# A nanobody against the phosphocarrier protein HPr

The target was the phosphocarrier protein HPr from Actinomycetes: MPDRSVVIASANGLHARPASLFVQAVAASGLAVELTRGDKTLNASSILGLISLGLQHGDEVTLHAEGDNADAVLDDLAGFLGTDHDA

The starting nanobody, numbered sequentially along its chain, was: QVQLVESGGGLVQAGGSLRLACIASGRTSGLYAMAWFRQAPGKEREFVAAIMWRDGTTYYGESVKGRFTISRDNAKNTVYLQMNRLKPEDTAVYFCAAEVHYILPSGAPLAELFWGQGTQVTVSS

Structure prediction before any mutation:
Amino acid sequence: MPDRSVVIASANGLHARPASLFVQAVAASGLAVELTRGDKTLNASSILGLISLGLQHGDEVTLHAEGDNADAVLDDLAGFLGTDHDA
Amino acid sequence: QVQLVESGGGLVQAGGSLRLACIASGRTSGLYAMAWFRQAPGKEREFVAAIMWRDGTTYYGESVKGRFTISRDNAKNTVYLQMNRLKPEDTAVYFCAAEVHYILPSGAPLAELFWGQGTQVTVSS
């Protein structure tokens, strides 16, 4: 089952604006993507859920998806989170 | 379509309180969460508080934790924000947001976000 871990690179964490862009990327993938931080897992298409995790710079999250295209989708989404959108 | 109507904004002295309300109407059968965001002049829109519609779980931005309380009335599709011990830095336009979930024909779950018009909150020193 494909998983991809990534560290949040945005200097102010995954606040509303980068969270919105990330959710749009999830929607564009066509896959049901899950995001886990610690003991909490949520649907990565939920902007409000993502914001509510309080994701800060340096936090590690795990993305999960299934499907033939899942590895490519997870690479793209992890790349987004690993980019500093506050620069 | 979901329509959001905010009310309760205004001018208040530092240390005072205000209560905002937001009523959601329209296609609310898939309503997943409601939230408050705020935007001060020259700043990005900032997360204030959210409530998950299904289980009532609440979340707060760090700058308002302990001072603001989000609550809901499911029967009225209404979310509230109780703002206590207000500070000049709380001055902003406060926007209600609602997130609706649905499933595309492809089977993928999607979330759709709706915004209110905003209500001005001004805290004088």
């Amino acid at each position: 089952m494909p998983d991809r871990s990534v560290v949040i690179a945005s200097a102010n964490g995954l606040h509303a604006r980068p969270a919105s862009l990330f959710v749009q990327a999830v929607a564009a993938s066509g896959l049901a993507v899950e995001l886990t931080r610690g003991d909490k897992t949520l649907n990565a298409s939920s902007i409000l859920g993502l914001i509510s995790l309080g994701l800060q710079h340096g936090d590690e999250v795990t993305l999960h998806a299934e499907g033939d295209n899942a590895d490519a989708v997870l690479d793209d989404l992890a790349g987004f989170l690993g980019t500093d959108h506050d620069a | 379509q979901v329509q959001l109507v905010e009310s309760g904004g205004g001018l208040v002295q530092a240390g005072g309180s205000l209560r905002l309300a937001c009523i959601a109407s329209g296609r609310t059968s898939g309503l997943y969460a409601m939230a408050w965001f705020r935007q001060a002049p020259g700043k990005e829109r900032e997360f204030v508080a959210a409530i998950m519609w299904r289980d009532g779980t609440t979340y707060y931005g760090e700058s308002v934790k302990g001072r603001f309380t989000i609550s809901r009335d499911n029967a009225k599709n209404t979310v509230y924000l109780q703002m206590n011990r207000l500070k000049p830095e709380d001055t902003a336009v406060y926007f209600c947001a609602a997130e609706v979930h649905y499933i595309l024909p492809s089977g993928a779950p999607l979330a759709e976000l709706f915004w209110g018009q905003g209500t001005q909150v001004t805290v004088s020193s």

All structures and binding effects described here were predicted by computer rather than measured.

## CDR3 and the end of CDR1

The sequence containing L110I was predicted to bind about as tightly as the starting design, which was retained. Neither had a reliably modelled position on HPr, so this CDR3 exchange could not be read in terms of contacts.

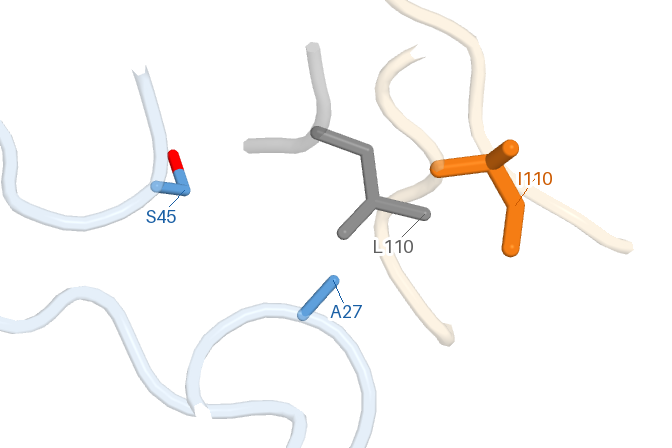
L110I near target Ala27 and Ser45, with the old side chain gray, the new one orange and target residues blue. The close-ups each come from a single predicted structure, whose polar contacts are dashed; the description keeps to bonds found in a majority of the models.

The takeaway for H101R+Y102R+L113E was that predicted binding deteriorated. The mutations put three charged side chains into CDR3, but without a trustworthy complex the cause remained unknown.

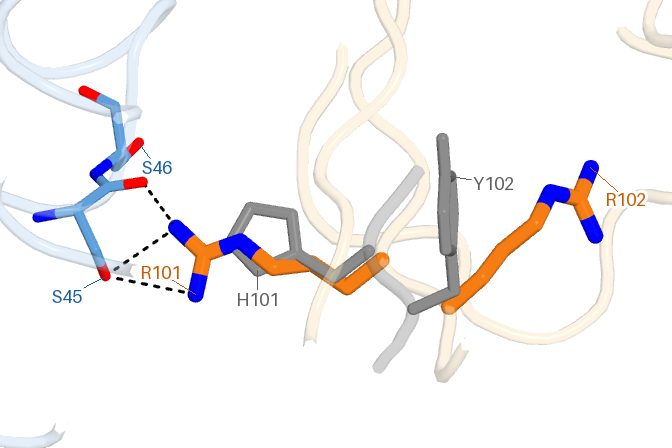
H101R+Y102R near target Ser45 and Ser46, with the old binder laid onto the new pose.

With A35Q in place, the variant was expected to bind less well than the best design so far. A small CDR1 side chain became longer and polar, and the binder's placement stayed uncertain.

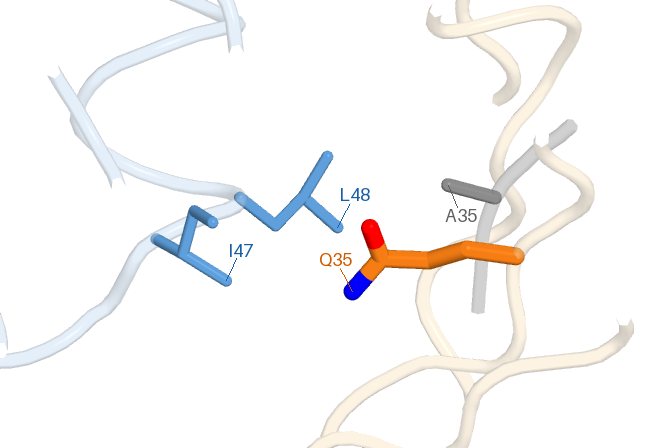
A35Q near target Ile47 and Leu48.

Modelling of P109F gave improved binding, and the mutation was carried forward. A credible complex emerged, with binder Phe109 resting against Ala27 on a target helix. The aromatic ring may have supplied useful nonpolar surface, or losing proline may have freed CDR3 to fit.

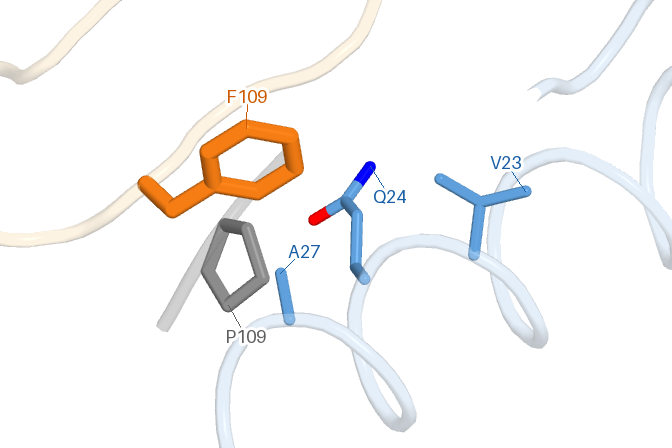
P109F near target Val23, Gln24 and Ala27, with the old binder laid onto the new pose.

## The loops facing target Ser46 to Leu48

The sequence containing Y32W+A33K+A35H was predicted to bind far more loosely. Binder Tyr32 had lain against target Ser46, and binder Ala33 and Ala35 against target Leu48; afterwards no dependable arrangement remained. Larger side chains, one of them charged, probably crowded this patch, although no single mutation could be blamed.

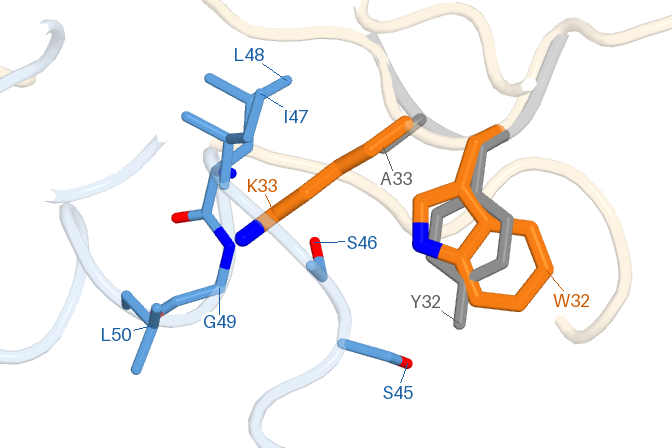
Y32W+A33K laid onto the earlier pose, near target Ser45 through Leu50.

For S29F+G30S+F109P+L113E, predicted binding held roughly steady, and the Phe109 design stayed. The binder shifted, bringing Pro109 to target Ala32, whereas Phe109 had met target Ala27. Binder Leu113 had covered target Ile47 and Leu48, but Glu113 reached only Ile47. Binder positions 29 and 30 made no lasting contact before or after. New interactions, including a hydrogen bond from binder Tyr32 to the backbone of target Asn43, may have offset packing lost by binder Ala35 and Glu99.

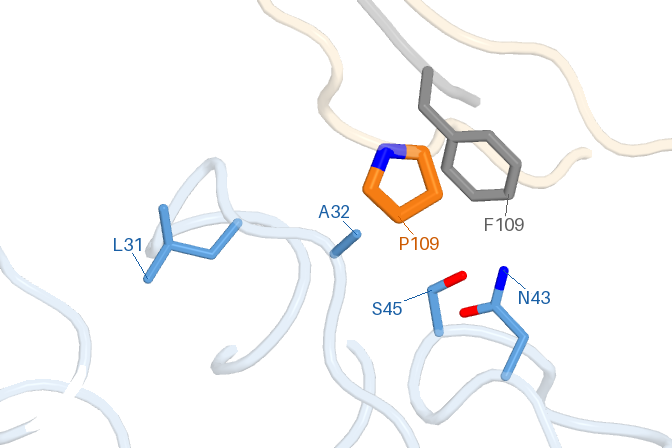
F109P near target Leu31, Ala32, Asn43 and Ser45, with the old binder laid onto the new pose.

Once M52E+F109P+A111P was introduced, the best design so far was outperformed in predicted binding, and all three mutations were kept. Binder Ala111 had contacted only target Ile47; Pro111 also reached target Val23 and Ala27, and its backbone hydrogen-bonded to target Gln24. Binder Pro109 merely grazed Ala27, and Glu52 lost methionine's faint contact with target Ser46 and Gly49. Elsewhere, binder Trp115 gained target Ala16, while binder Ala33 left target Leu48. The proline ring at 111 plausibly took over the helix contact from Phe109, but its contribution was not isolated.

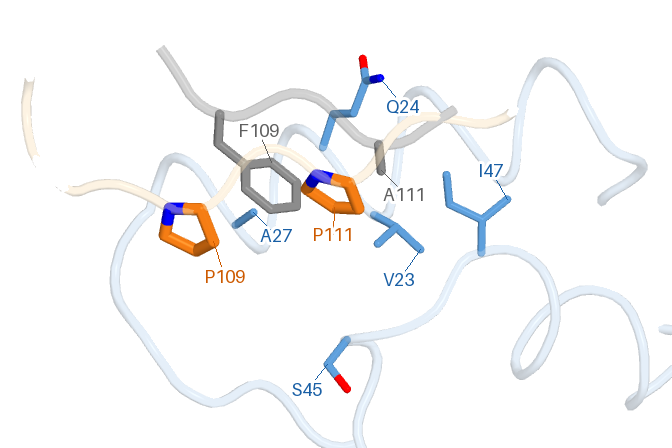
A111P+F109P near target Val23, Gln24, Ala27 and Ile47.

Modelling of E99D gave severely impaired binding. Binder Glu99 had lain along target Ser46, Ile47 and Leu48, hydrogen-bonding to the serine and to the backbone of the other two. A carboxylate suits the exposed amide groups at the start of a helix. Aspartate kept the charge but, one methylene shorter, probably could not reach them, and the complex became ill-defined.

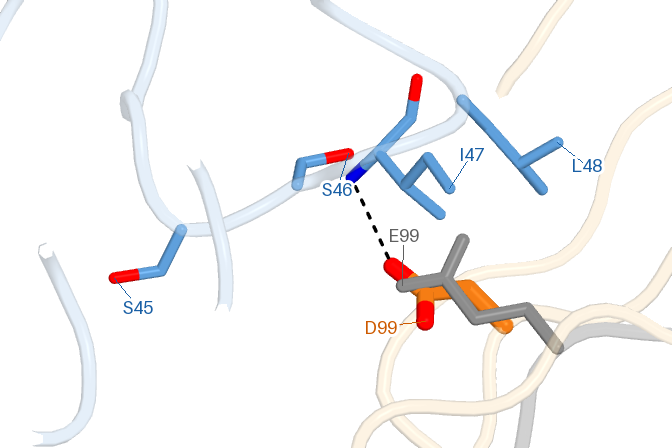
E99D near target Ser45, Ser46, Ile47 and Leu48.

## CDR3 beside target Val23 to Ala27

The sequence containing P111L was predicted to bind more tightly and became the best design so far. Binder Leu111 kept the backbone hydrogen bond to target Gln24 but lost proline's packing against target Val23, Ala27 and Ile47, and binder Trp115 left target Ala16. New hydrogen bonds joined binder Tyr32 to target Ser45 and the binder's Pro109 backbone to Gln24. The leucine's own contacts did not explain the gain, which may have come from the loops resettling.

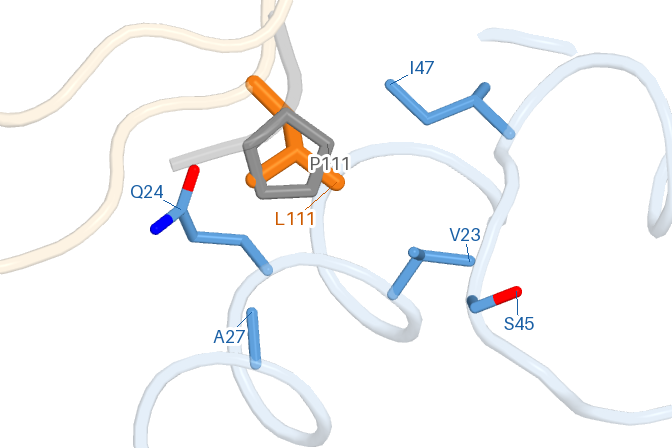
P111L near target Val23, Gln24, Ala27 and Ile47.

The takeaway for G30S+L110F+L111P+E112Y was that predicted binding improved, and the set was adopted. Where binder Leu110 had only brushed target Gln24, Phe110 lay against both Gln24 and Ala27. The restored Pro111 met target Val23, Gln24 and Ile47 while keeping its backbone hydrogen bond. Binder Tyr112, like the glutamate before it, hardly touched HPr, and position 30 still made no stable contact. The Trp115 contact returned, while the preceding trial's new hydrogen bonds disappeared. Broader coverage of the helix by Phe110 and Pro111 was a likely, though unproven, explanation.

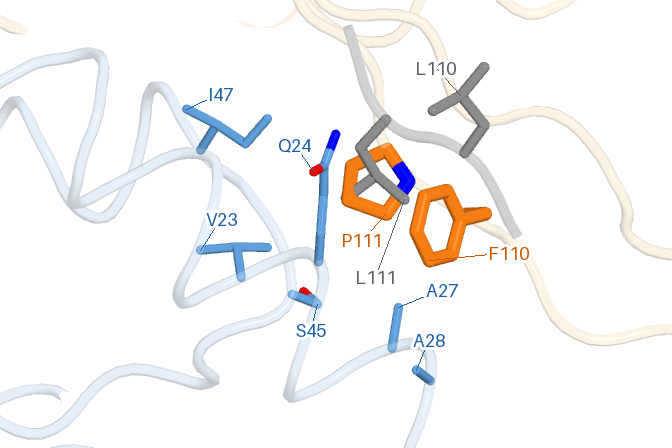
L111P+L110F near target Val23, Gln24, Ala27 and Ile47.

## Around target Ile47 and Leu48

With Y59M+E99Y+Y112L+L113V in place, the variant was expected to fall far short of the best design so far as a binder. It could no longer be placed reliably on HPr. Previously, binder Tyr59 had contacted target Ser52, Leu113 had covered target Ile47 and Leu48, and Tyr112 had been peripheral. Losing the Glu99 carboxylate was a plausible cause, but the other mutations could have contributed.

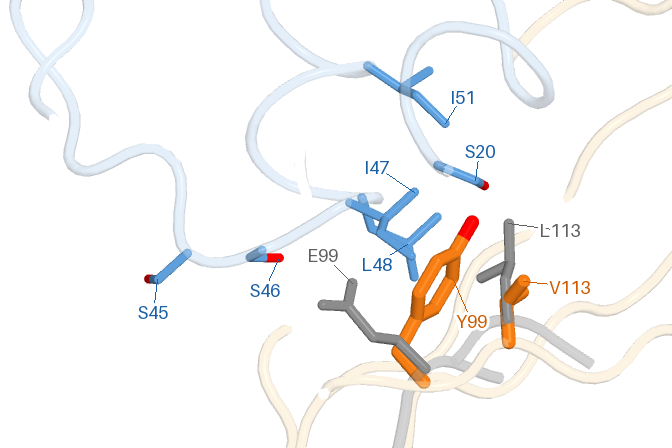
E99Y+L113V laid onto the earlier pose, near target Ser46, Ile47, Leu48 and Ile51.

Modelling of E99G gave greatly impaired binding and no convincing complex. Glycine removed the side chain that had hydrogen-bonded to target Ser46 and the adjacent backbone. Together with E99D, this suggested that the site needed both the carboxylate and its reach.

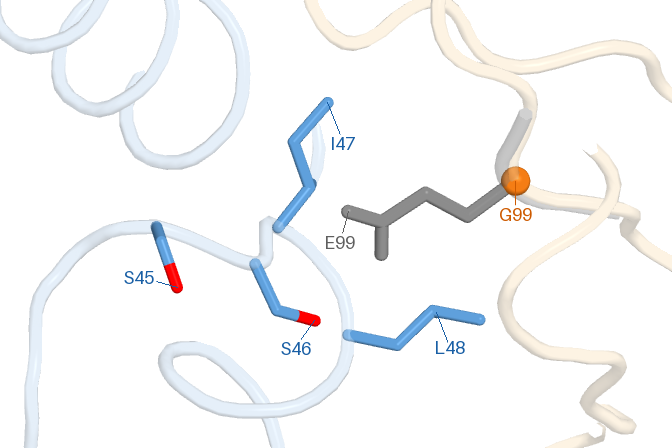
E99G laid onto the earlier pose, near target Ser45 through Leu48.

The sequence containing L113I was predicted to bind much more loosely. Binder Ile113 still contacted target Ile47 and Leu48, so the local contacts did not explain the loss. However, binder Phe110 left target Ala27, binder Trp115 left target Ala16, and binder Lys65 approached the like-charged target Lys40. Branching nearer the backbone may have altered how the binder sat, and a regained hydrogen bond from its Tyr32 to target Ser45 did not compensate.

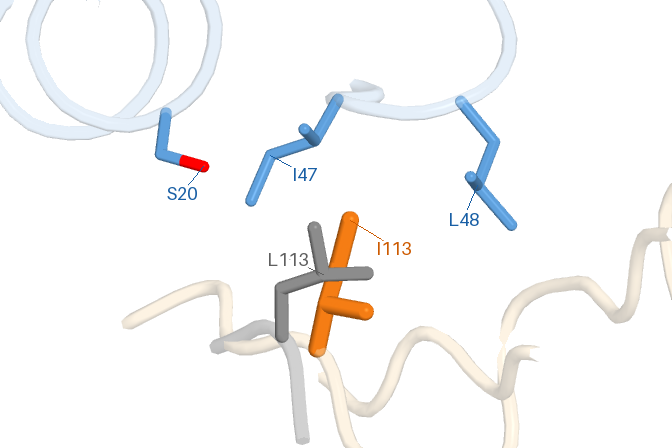
L113I near target Ser20, Ile47 and Leu48.

## CDR1 and CDR3 at target Ser45 and Ser46

For Y32F, predicted binding held about steady, and tyrosine was retained. Either binder ring rested on target Ser46, suggesting that the hydroxyl added little.

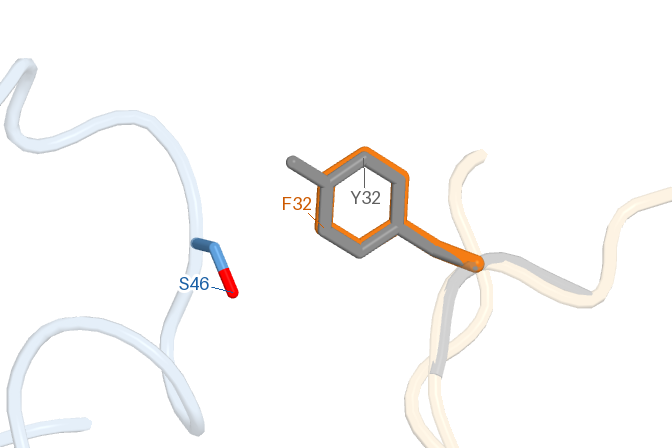
Y32F near target Ser46.

When H101Q+F110L+P111A+Y112D was introduced, the best design so far remained by far the better predicted binder. Binder Leu110 only skimmed target Gln24. Binder Ala111 kept target Ile47 but lost Val23 and Gln24, its backbone bonding to target Ser20 instead. Binder Asp112 stayed marginal, and Trp115 lost its contact. Binder Gln101 replaced histidine's glancing contact with a hydrogen bond to the backbone of target Ser45, and Tyr32 also bonded to that serine. These gains apparently could not replace the lost helix packing.

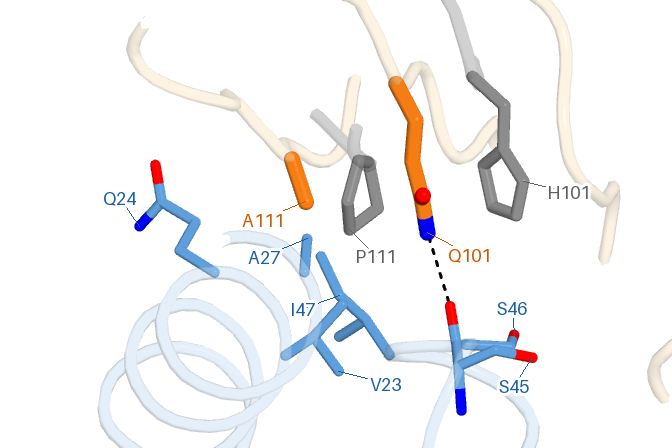
P111A+H101Q near target Val23, Gln24, Ser45 and Ile47.

Modelling of Y32T+E99V+P109L+Y112F gave heavily impaired binding, with no settled placement. Binder Pro109 and Tyr112 had made only slight contacts, whereas Tyr32 and Glu99 had both engaged target Ser46. Valine could not reproduce glutamate's hydrogen bonds, which fitted the other results at position 99 without proving it the sole cause.

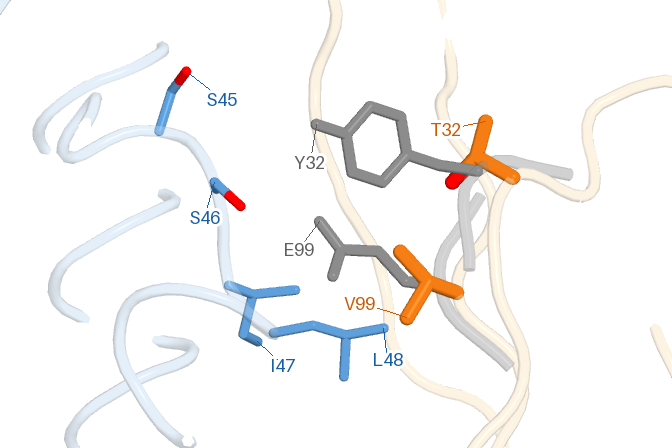
E99V+Y32T near target Ser45, Ser46, Ile47 and Leu48.

## The whole interface

The best design overall carried G30S+M52E+L110F+A111P+E112Y relative to the start: QVQLVESGGGLVQAGGSLRLACIASGRTSSLYAMAWFRQAPGKEREFVAAIEWRDGTTYYGESVKGRFTISRDNAKNTVYLQMNRLKPEDTAVYFCAAEVHYILPSGAPFPYLFWGQGTQVTVSS

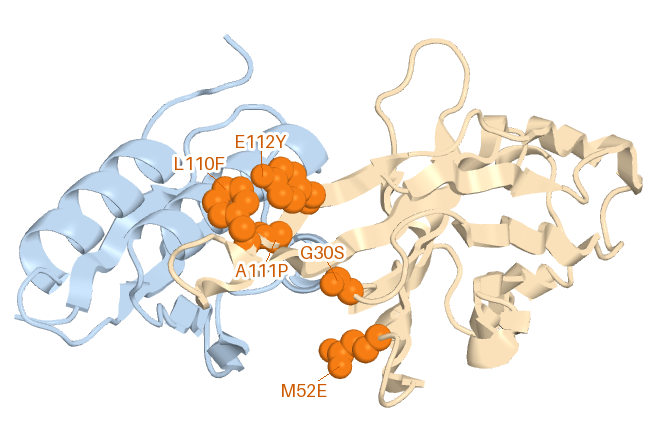
The whole final complex, with the target pale blue, the binder pale orange and side chains that differ from the start as orange spheres.

This design was predicted to bind far better than the starting nanobody, although its interface was modelled with only moderate confidence.

The predictions favored a polar anchor surrounded by closely fitted nonpolar side chains. The anchor was glutamate at binder position 99, long enough to reach target Ser46 and the backbone of Ile47 and Leu48. Around it, the binder used leucine at 113 and a small alanine at 35 against target Leu48, and an aromatic ring at 32 against Ser46. Binder Phe37, Phe47 and Tyr59 covered target Leu48, Ile51 and Ser52 between them, and Trp115 met target Ala16, though none was tested alone. Along target Val23 to Ala27, the preferred combination included binder Phe110 and Pro111, with a backbone hydrogen bond to Gln24, although leucine at 111 had done better in an earlier setting.

The predictions argued against shortening or replacing binder Glu99, using isoleucine at 113, crowding positions 33 and 35, or trading helix packing for peripheral hydrogen bonds.